# Designing a nanobody against a Trichinella actin-1-like protein

The target, an actin-1-like protein from Trichinella: MDPDSTRPVVIDNGSGVLKAGFAGDDAPISVFPSIIGRPRYQGVLIGMAEKSSYVGDEAQNMRGLLTLKYPIEHGIVTNWDDMELLWHHTFYNEMRVAPPFVCD

The starting nanobody (both chains are numbered sequentially, with no antibody scheme): QVQLQESGGGLVQAGGSLRLSCVASGRTLSGYHMVWFRQAPGKERKFVAAIYRDSPEYAESVKGRFTISRDNAKNTVHLQMNSLKPEDTAVYYCHSHSLRSNEQYWGKGTQVTVSS

Predicted starting complex, target first:
């Protein structure tokens, strides 16, 4: 791990909105809804790229076709599996950085 | 005691394909993030692909060429590497982690060499 190449990541896991960025920045670099969406019925997304789950903005934009789940309600994690999926999206898709412990 | 064992590396011509496998022992890792990293000589270890449950994510440099998948029955994750380029030459490491529990495990790596 190179100290000069790794900046601390800050994640605010809000019940409605997740904010992610780097320590020392004036604003987060990614802000998106804290939701997981899954297709309501088989074939509901005919003619589109099929995914078993959608996260954040993508889930919100498609909410009419999805069953939405909120991994955090009133500051409490409601489903740890969905929380891990939310973090997975945050690090590898939105931030495009590895979690800090992965650099060990 | 969790151990990760990579296999499938080797020497291949540019444009060729390789399939890497990572077998976990000591515990079922179906609830863990499974990640491939690679490290070229003298470079930092870089993210290649990750999968949690059935949701894959890819580094931009490999998207469309590499496919990550997992077989929970065999406690194995795979990386199918197509259209290989000399720039893909590196030691490939299998990594497993859970953010909830702050657990992480690393394999010993497998060498991939792509000749022009």

All structures and outcomes here are model predictions, and none was measured in an experiment.

## The CDR2 and CDR3 loops

Problem: What happens when the binder's CDR3 takes His97Arg and Arg100Asn?

Solution: The pair is predicted to impair binding severely, and the starting nanobody remains the working design. Before the change, His97 hydrogen-bonds to the target's Tyr92 and rests on Phe101, while Arg100 lies against the target's Trp80. The variant has no reliable placement. A long, charged arginine may fit poorly among aromatic rings, but either change could be responsible.

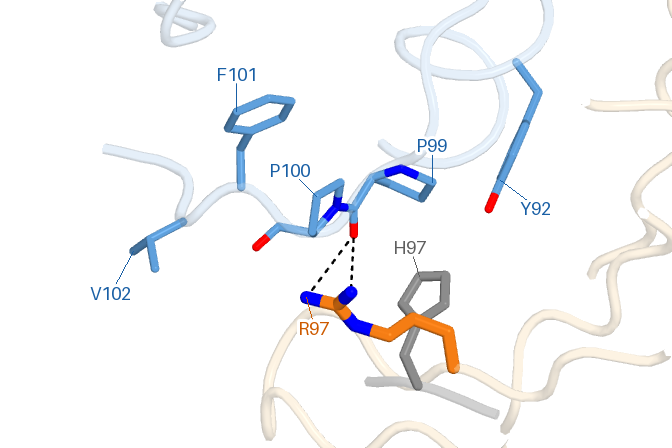
His97Arg near the target's Tyr92, Pro99 and Phe101, with the old side chain gray, the new one orange and target residues blue. The close-ups each come from a single predicted structure, whose polar contacts are dashed; the text goes by what most predictions agree on, which may be fewer bonds.

Problem: How does the binder fare with Ser55His in CDR2 and Arg100His in CDR3?

Solution: This step is predicted to improve binding, and both changes enter the working design. His55 gives up serine's hydrogen bond to the target's Ser53 but packs against Leu85, keeping a backbone bond to His88. His100 retains the contact with the target's Trp80 and the backbone bond to Glu84, and now also leans on Glu84. Both rings add packing, so either may help.

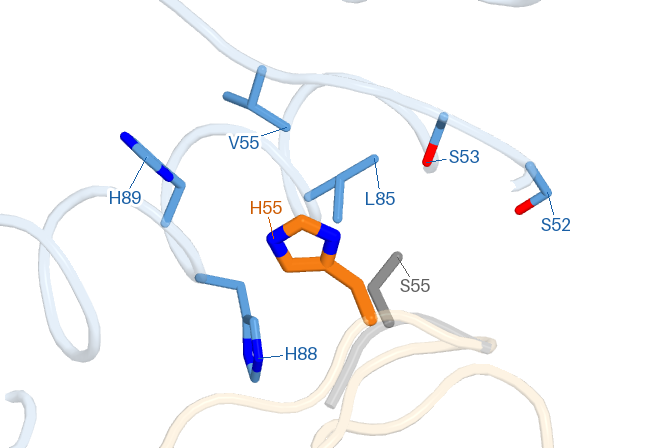
Ser55His beside the target's Ser53, Leu85 and His88.

Problem: What follows from Tyr52Thr and His55Tyr in CDR2, with Leu99Phe in CDR3?

Solution: Predicted binding is greatly impaired, so the changes are dropped. In the working design, Tyr52 covers the target's Glu84, Leu85 and His88, His55 also meets Leu85, and Leu99 nestles among the target's Trp87, Phe91, Pro99 and Phe101. Threonine may cover too little, or the larger rings may crowd their sites. With no dependable complex, these remain guesses.

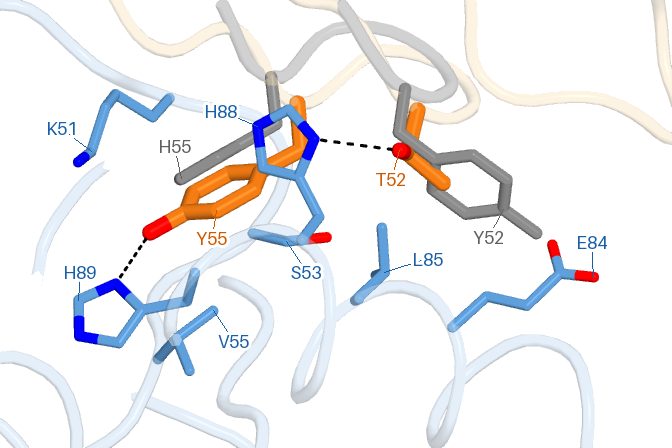
His55Tyr and Tyr52Thr near the target's Ser53, Glu84, Leu85 and His88.

Problem: What do Ala50Leu in CDR2 and Leu99Ile in CDR3 do?

Solution: Together they are predicted to impair binding sharply, and neither is kept. Ala50 normally touches the target's Tyr92, and Leu99 fills the hydrophobic pocket by the target's Trp87. The variant finds no convincing position. Leucine adds considerable bulk at 50, whereas isoleucine only moves a branch at 99, making crowding at 50 a plausible cause.

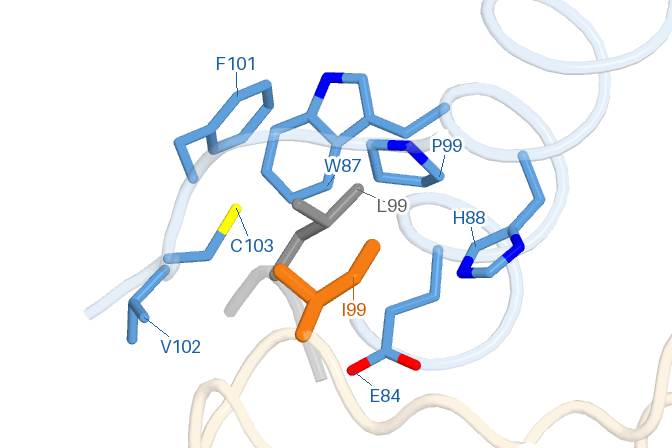
Leu99Ile among the target's Glu84, Trp87, Pro99 and Phe101.

Problem: What is the effect of Tyr52Phe in CDR2, with Ser98Lys and Asn102Gly in CDR3?

Solution: Binding is predicted to improve, and the working design takes all three. Phe52 covers the target's Glu84, Leu85 and His88 as tyrosine does. Lys98 trades serine's hydrogen bond to Glu84 for a glancing touch, Gly102 loses a faint contact with the target's Phe101, and His100 stops packing on Glu84. These contacts do not explain the gain, though lysine's charge may suit the acidic surroundings.

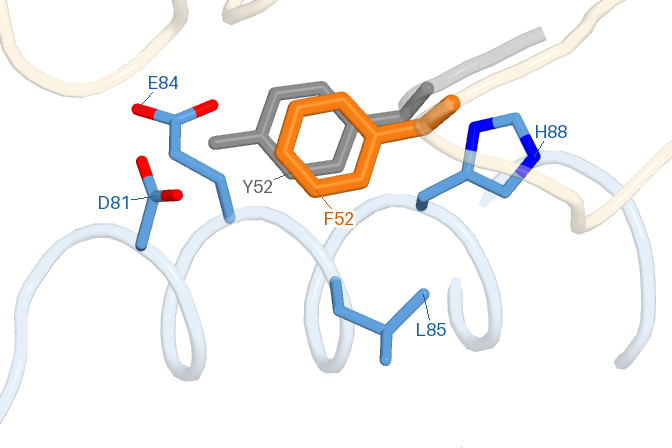
Tyr52Phe with the target's Asp81, Glu84, Leu85 and His88.

## Around the target's Trp87, His88 and Tyr92

Problem: How does CDR2 respond to Ala50Lys, Asp54Leu and Glu57Asn?

Solution: The model predicts badly impaired binding, and the working design stands. There, Ala50 meets the target's Tyr92, Asp54 hydrogen-bonds to Ser52, and Glu57 lies along the target's His88, Tyr92 and Asn93, bonding to the last. The variant cannot be placed with confidence. Lysine may overcrowd position 50, and leucine's side chain cannot make aspartate's hydrogen bonds.

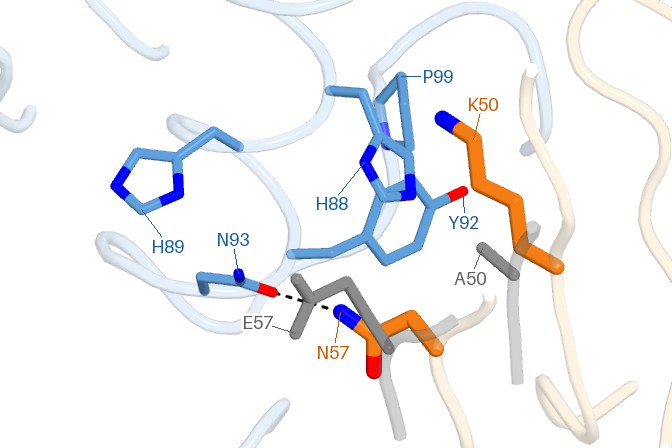
Glu57Asn and Ala50Lys near the target's His88, Tyr92 and Asn93.

Problem: What comes of Arg53Tyr and Glu57Pro in CDR2, plus Leu99Val in CDR3?

Solution: The trio is predicted to impair binding and is set aside. Tyr53 escapes arginine's like-charge encounter with the target's Arg38, but loses its salt bridge to Asp82 and its packing on Leu85, merely grazing Asp81. Pro57 keeps its packing without the hydrogen bond to the target's Asn93. The shorter Val99 still touches the target's Trp87 but no longer reaches Phe91 or Pro99. Each loss could contribute.

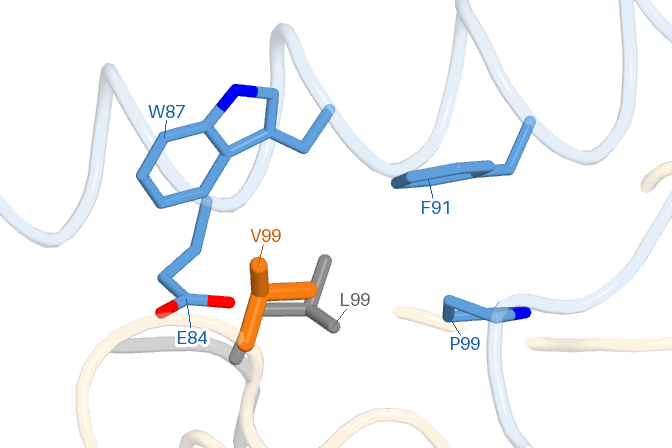
Leu99Val with the target's Glu84, Trp87, Phe91 and Pro99.

Problem: Where do His95Phe, Leu99Lys and His100Leu, all in CDR3, leave the binder?

Solution: They are predicted to impair binding heavily and are discarded. Beforehand, His95 has no lasting target contact, Leu99 occupies the pocket, and His100 rests on the target's Trp80. Afterward, no trustworthy complex forms. Burying lysine's charge among hydrophobic residues would be costly, although the step does not isolate that change.

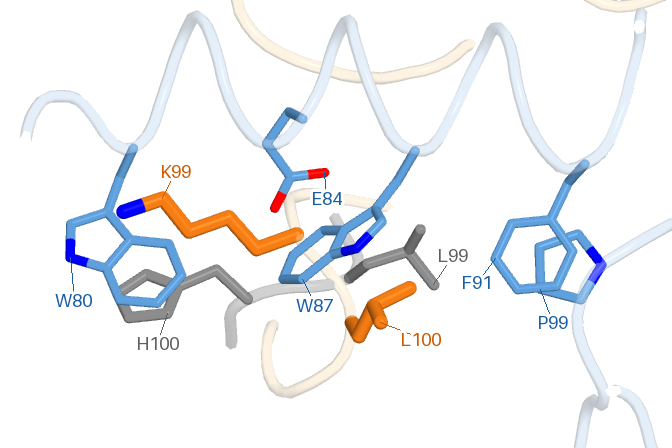
His100Leu and Leu99Lys, overlaid on the working design's pose, near the target's Trp80, Trp87 and Phe91.

## The target's Ser52 loop and Phe101 patch

Problem: What results from Asp54Glu and His55Tyr in CDR2, with Lys98His in CDR3?

Solution: A large impairment of binding is predicted, so nothing carries forward. Glu54 still bonds to the target's Ser52 but loses aspartate's bond to its backbone. Tyr55 bonds to the target's Ser52 and Ser53 and keeps the Leu85 contact, while His98, like lysine, only brushes Glu84. The binder's His97 gains contact with the target's Pro99 but loses its hydrogen bond to Tyr92. These modest shifts hardly explain so large a drop.

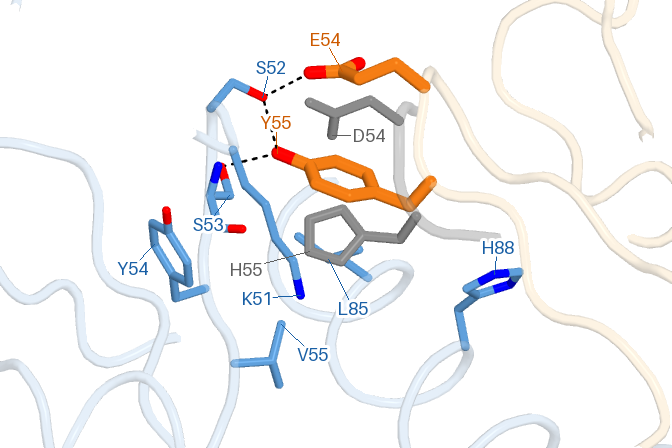
His55Tyr and Asp54Glu beside the target's Ser52, Ser53 and Leu85.

Problem: How do Val35Gln in CDR1 and His95Phe and His97Ala in CDR3 play out?

Solution: Predicted binding is strongly impaired, and the working design is unchanged. Gln35 and Phe95 both gain contact with the target's Phe101. Ala97 still touches that ring but cannot hydrogen-bond to the target's Tyr92, a role Gln35 takes over. Elsewhere, the binder's His33, Phe37 and Glu57 each lose a contact, with the target's His88, Ala98 and Asn93 respectively. The local gains may come at the cost of the wider fit.

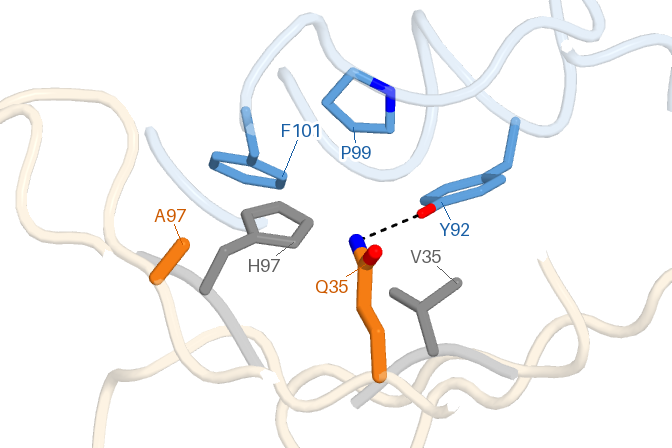
His97Ala and Val35Gln with the target's Tyr92, Pro99 and Phe101.

Problem: What do Phe52Leu and Asp54Gly in CDR2 mean for the binder?

Solution: Predicted binding stays about the same, and the changes are not adopted. Leu52 covers the target's Glu84, Leu85 and His88 just as phenylalanine does, while Gly54 gives up the bonds to Ser52. Packing on Glu84 passes from the binder's His33 to Lys98. Unless the effects cancel, neither a ring at 52 nor the bonds from 54 seem essential.

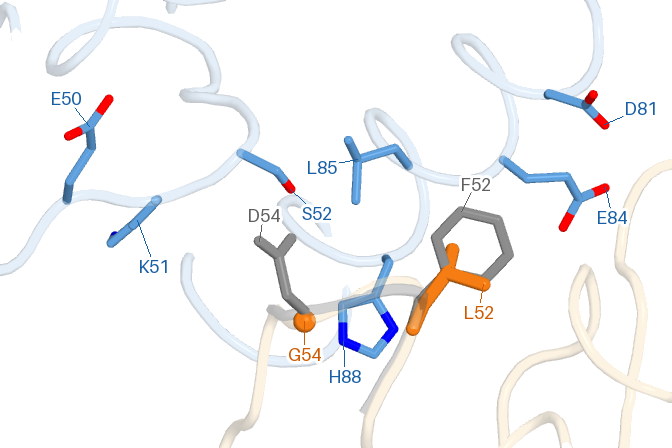
Phe52Leu and Asp54Gly near the target's Ser52, Glu84, Leu85 and His88.

## The target's helical face and hydrophobic pocket

Problem: What happens with Ala50Ile in CDR2 and Leu99Ala in CDR3?

Solution: This combination is predicted to impair binding drastically and is dropped. No credible complex emerges. Isoleucine may be too bulky where Ala50 meets the target's Tyr92, and alanine probably leaves a cavity where leucine touches the target's Trp87, Phe91 and Pro99.

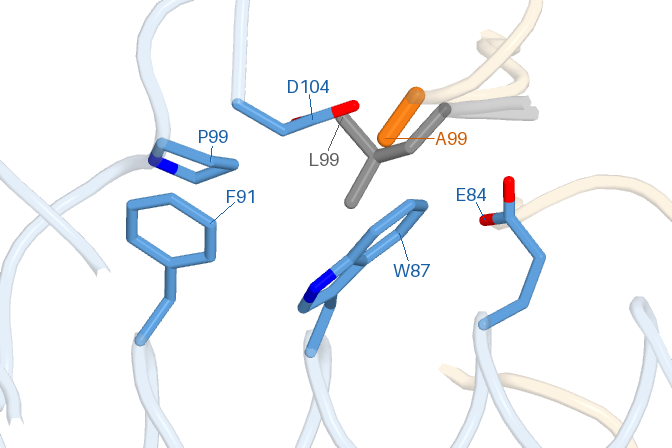
Leu99Ala with the target's Glu84, Trp87, Phe91 and Pro99.

Problem: And what about Ala50Arg and Leu99Pro at those positions?

Solution: Again the prediction is severely impaired binding, and neither change stays. The variant has no reliable placement. Arginine brings bulk and charge to the spot beside the target's Tyr92. Proline lacks a backbone NH and restricts the loop, which may disturb position 99's backbone bond to the target's Glu84.

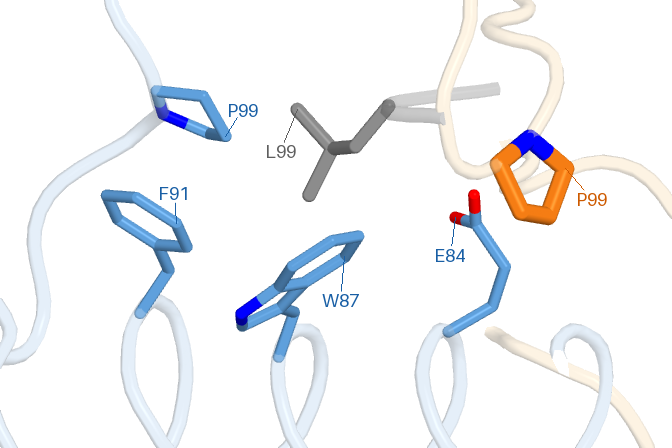
Leu99Pro, overlaid on the working design's pose, near the target's Glu84, Trp87 and Phe91.

Problem: How does the binder take Ile51Asn, Arg53Tyr and Glu57Thr in CDR2?

Solution: These are predicted to impair binding, so the working design holds. Asn51, like isoleucine, just grazes the target's His88. Tyr53 hydrogen-bonds to the target's Asp81 in place of arginine's Asp82 salt bridge and Leu85 contact. Thr57 keeps the bond to the target's Asn93 but packs only on Tyr92. A new backbone bond from the binder's Tyr58 to the target's Arg96 apparently does not compensate.

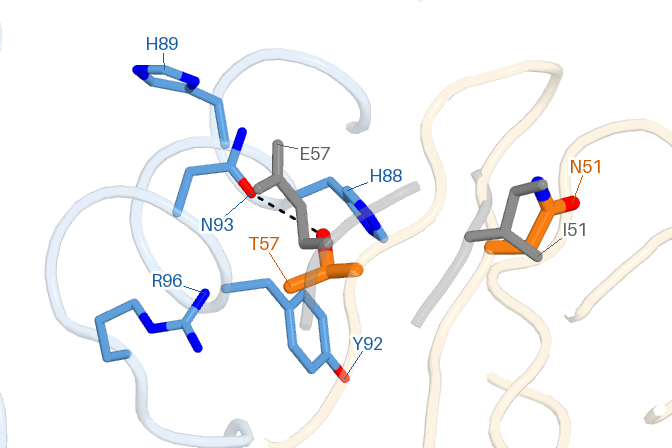
Glu57Thr and Ile51Asn near the target's His88, Tyr92 and Asn93.

Problem: What follows from His33Lys in CDR1 and Phe52Tyr in CDR2?

Solution: The model expects impaired binding, and both are left out. Lys33 forms a salt bridge with the target's Glu84 but loses histidine's hydrogen bond to His88. Tyr52 adds a bond to the backbone of the target's Asp81, and His100 gains contacts with the target's Glu84 and Trp87. The added contacts leave the outcome unexplained, though partly burying lysine's charge may cost more than it returns.

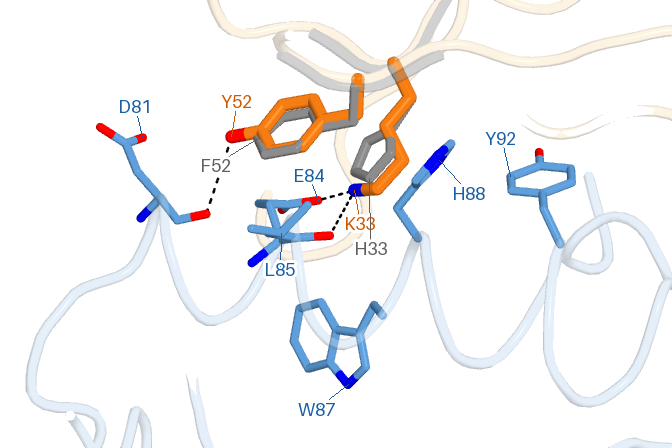
Phe52Tyr and His33Lys with the target's Asp81, Glu84 and His88.

Problem: What is the effect of Met34Arg in CDR1 and Leu99Ile in CDR3?

Solution: The pair is predicted to improve binding and joins the working design. Neither residue at 34 makes steady target contact, so any effect there is probably indirect. Ile99 keeps leucine's contacts and also reaches the target's Phe101, while the binder's His97 gains contact with the target's Pro99. Isoleucine may fill the pocket better, though the credit cannot be divided. Its tolerance here points to Ala50Leu as the likelier problem in their earlier pairing.

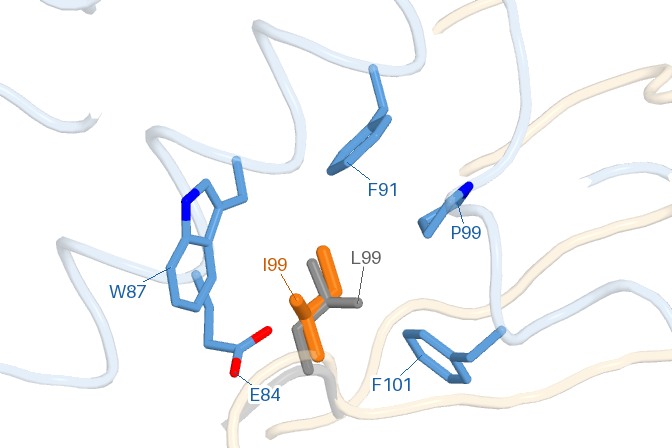
Leu99Ile among the target's Glu84, Trp87, Phe91, Pro99 and Phe101.

## What the target wants from a binder

The best design carries Met34Arg, Tyr52Phe, Ser55His, Ser98Lys, Leu99Ile, Arg100His and Asn102Gly. It is predicted to bind far better than the start, with moderate confidence in the modelled interface.

Its sequence: QVQLQESGGGLVQAGGSLRLSCVASGRTLSGYHRVWFRQAPGKERKFVAAIFRDHPEYAESVKGRFTISRDNAKNTVHLQMNSLKPEDTAVYYCHSHKIHSGEQYWGKGTQVTVSS

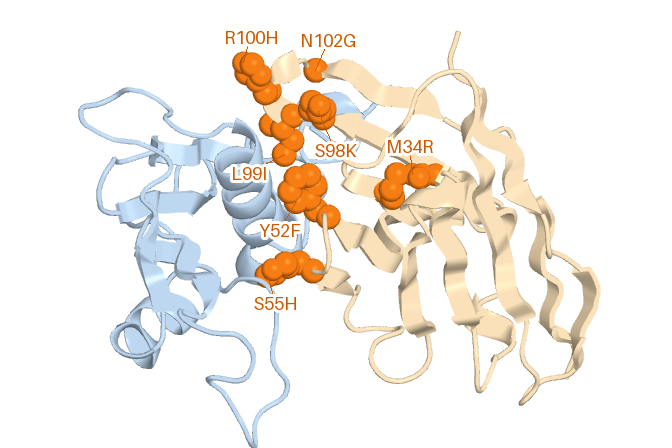
The whole final complex, with the target pale blue, the binder pale orange and side chains that differ from the start as orange spheres.

The predictions favor isoleucine or leucine at binder position 99, filling the pocket formed by the target's Trp87, Phe91, Pro99 and Phe101. They also favor a small residue at 50, against the target's Tyr92: every larger replacement belongs to a variant with no reliable placement, though none is tested alone. Binder position 52 suits a hydrophobic side chain, phenylalanine or leucine, over the target's Glu84, Leu85 and His88.

Around this core, the favored designs use histidines, which can both pack and hydrogen-bond: 33 at the target's Glu84 and His88, 55 at Ser53 and Leu85, 97 at Tyr92 and Phe101, and 100 at Trp80. They keep Arg53 paired with the target's Asp82, and Glu57 with Asn93. The binder's framework residues Phe37, Phe47 and Trp106 add hydrophobic contact throughout the final interface's Tyr92 to Val102 stretch of the target.

The predictions argue against bulk at 50, against short, charged or aromatic residues at 99, and against replacing His97 or Arg53, with the caution that all these changes come in combinations. Extra polar contacts alone are no guarantee of better predicted binding.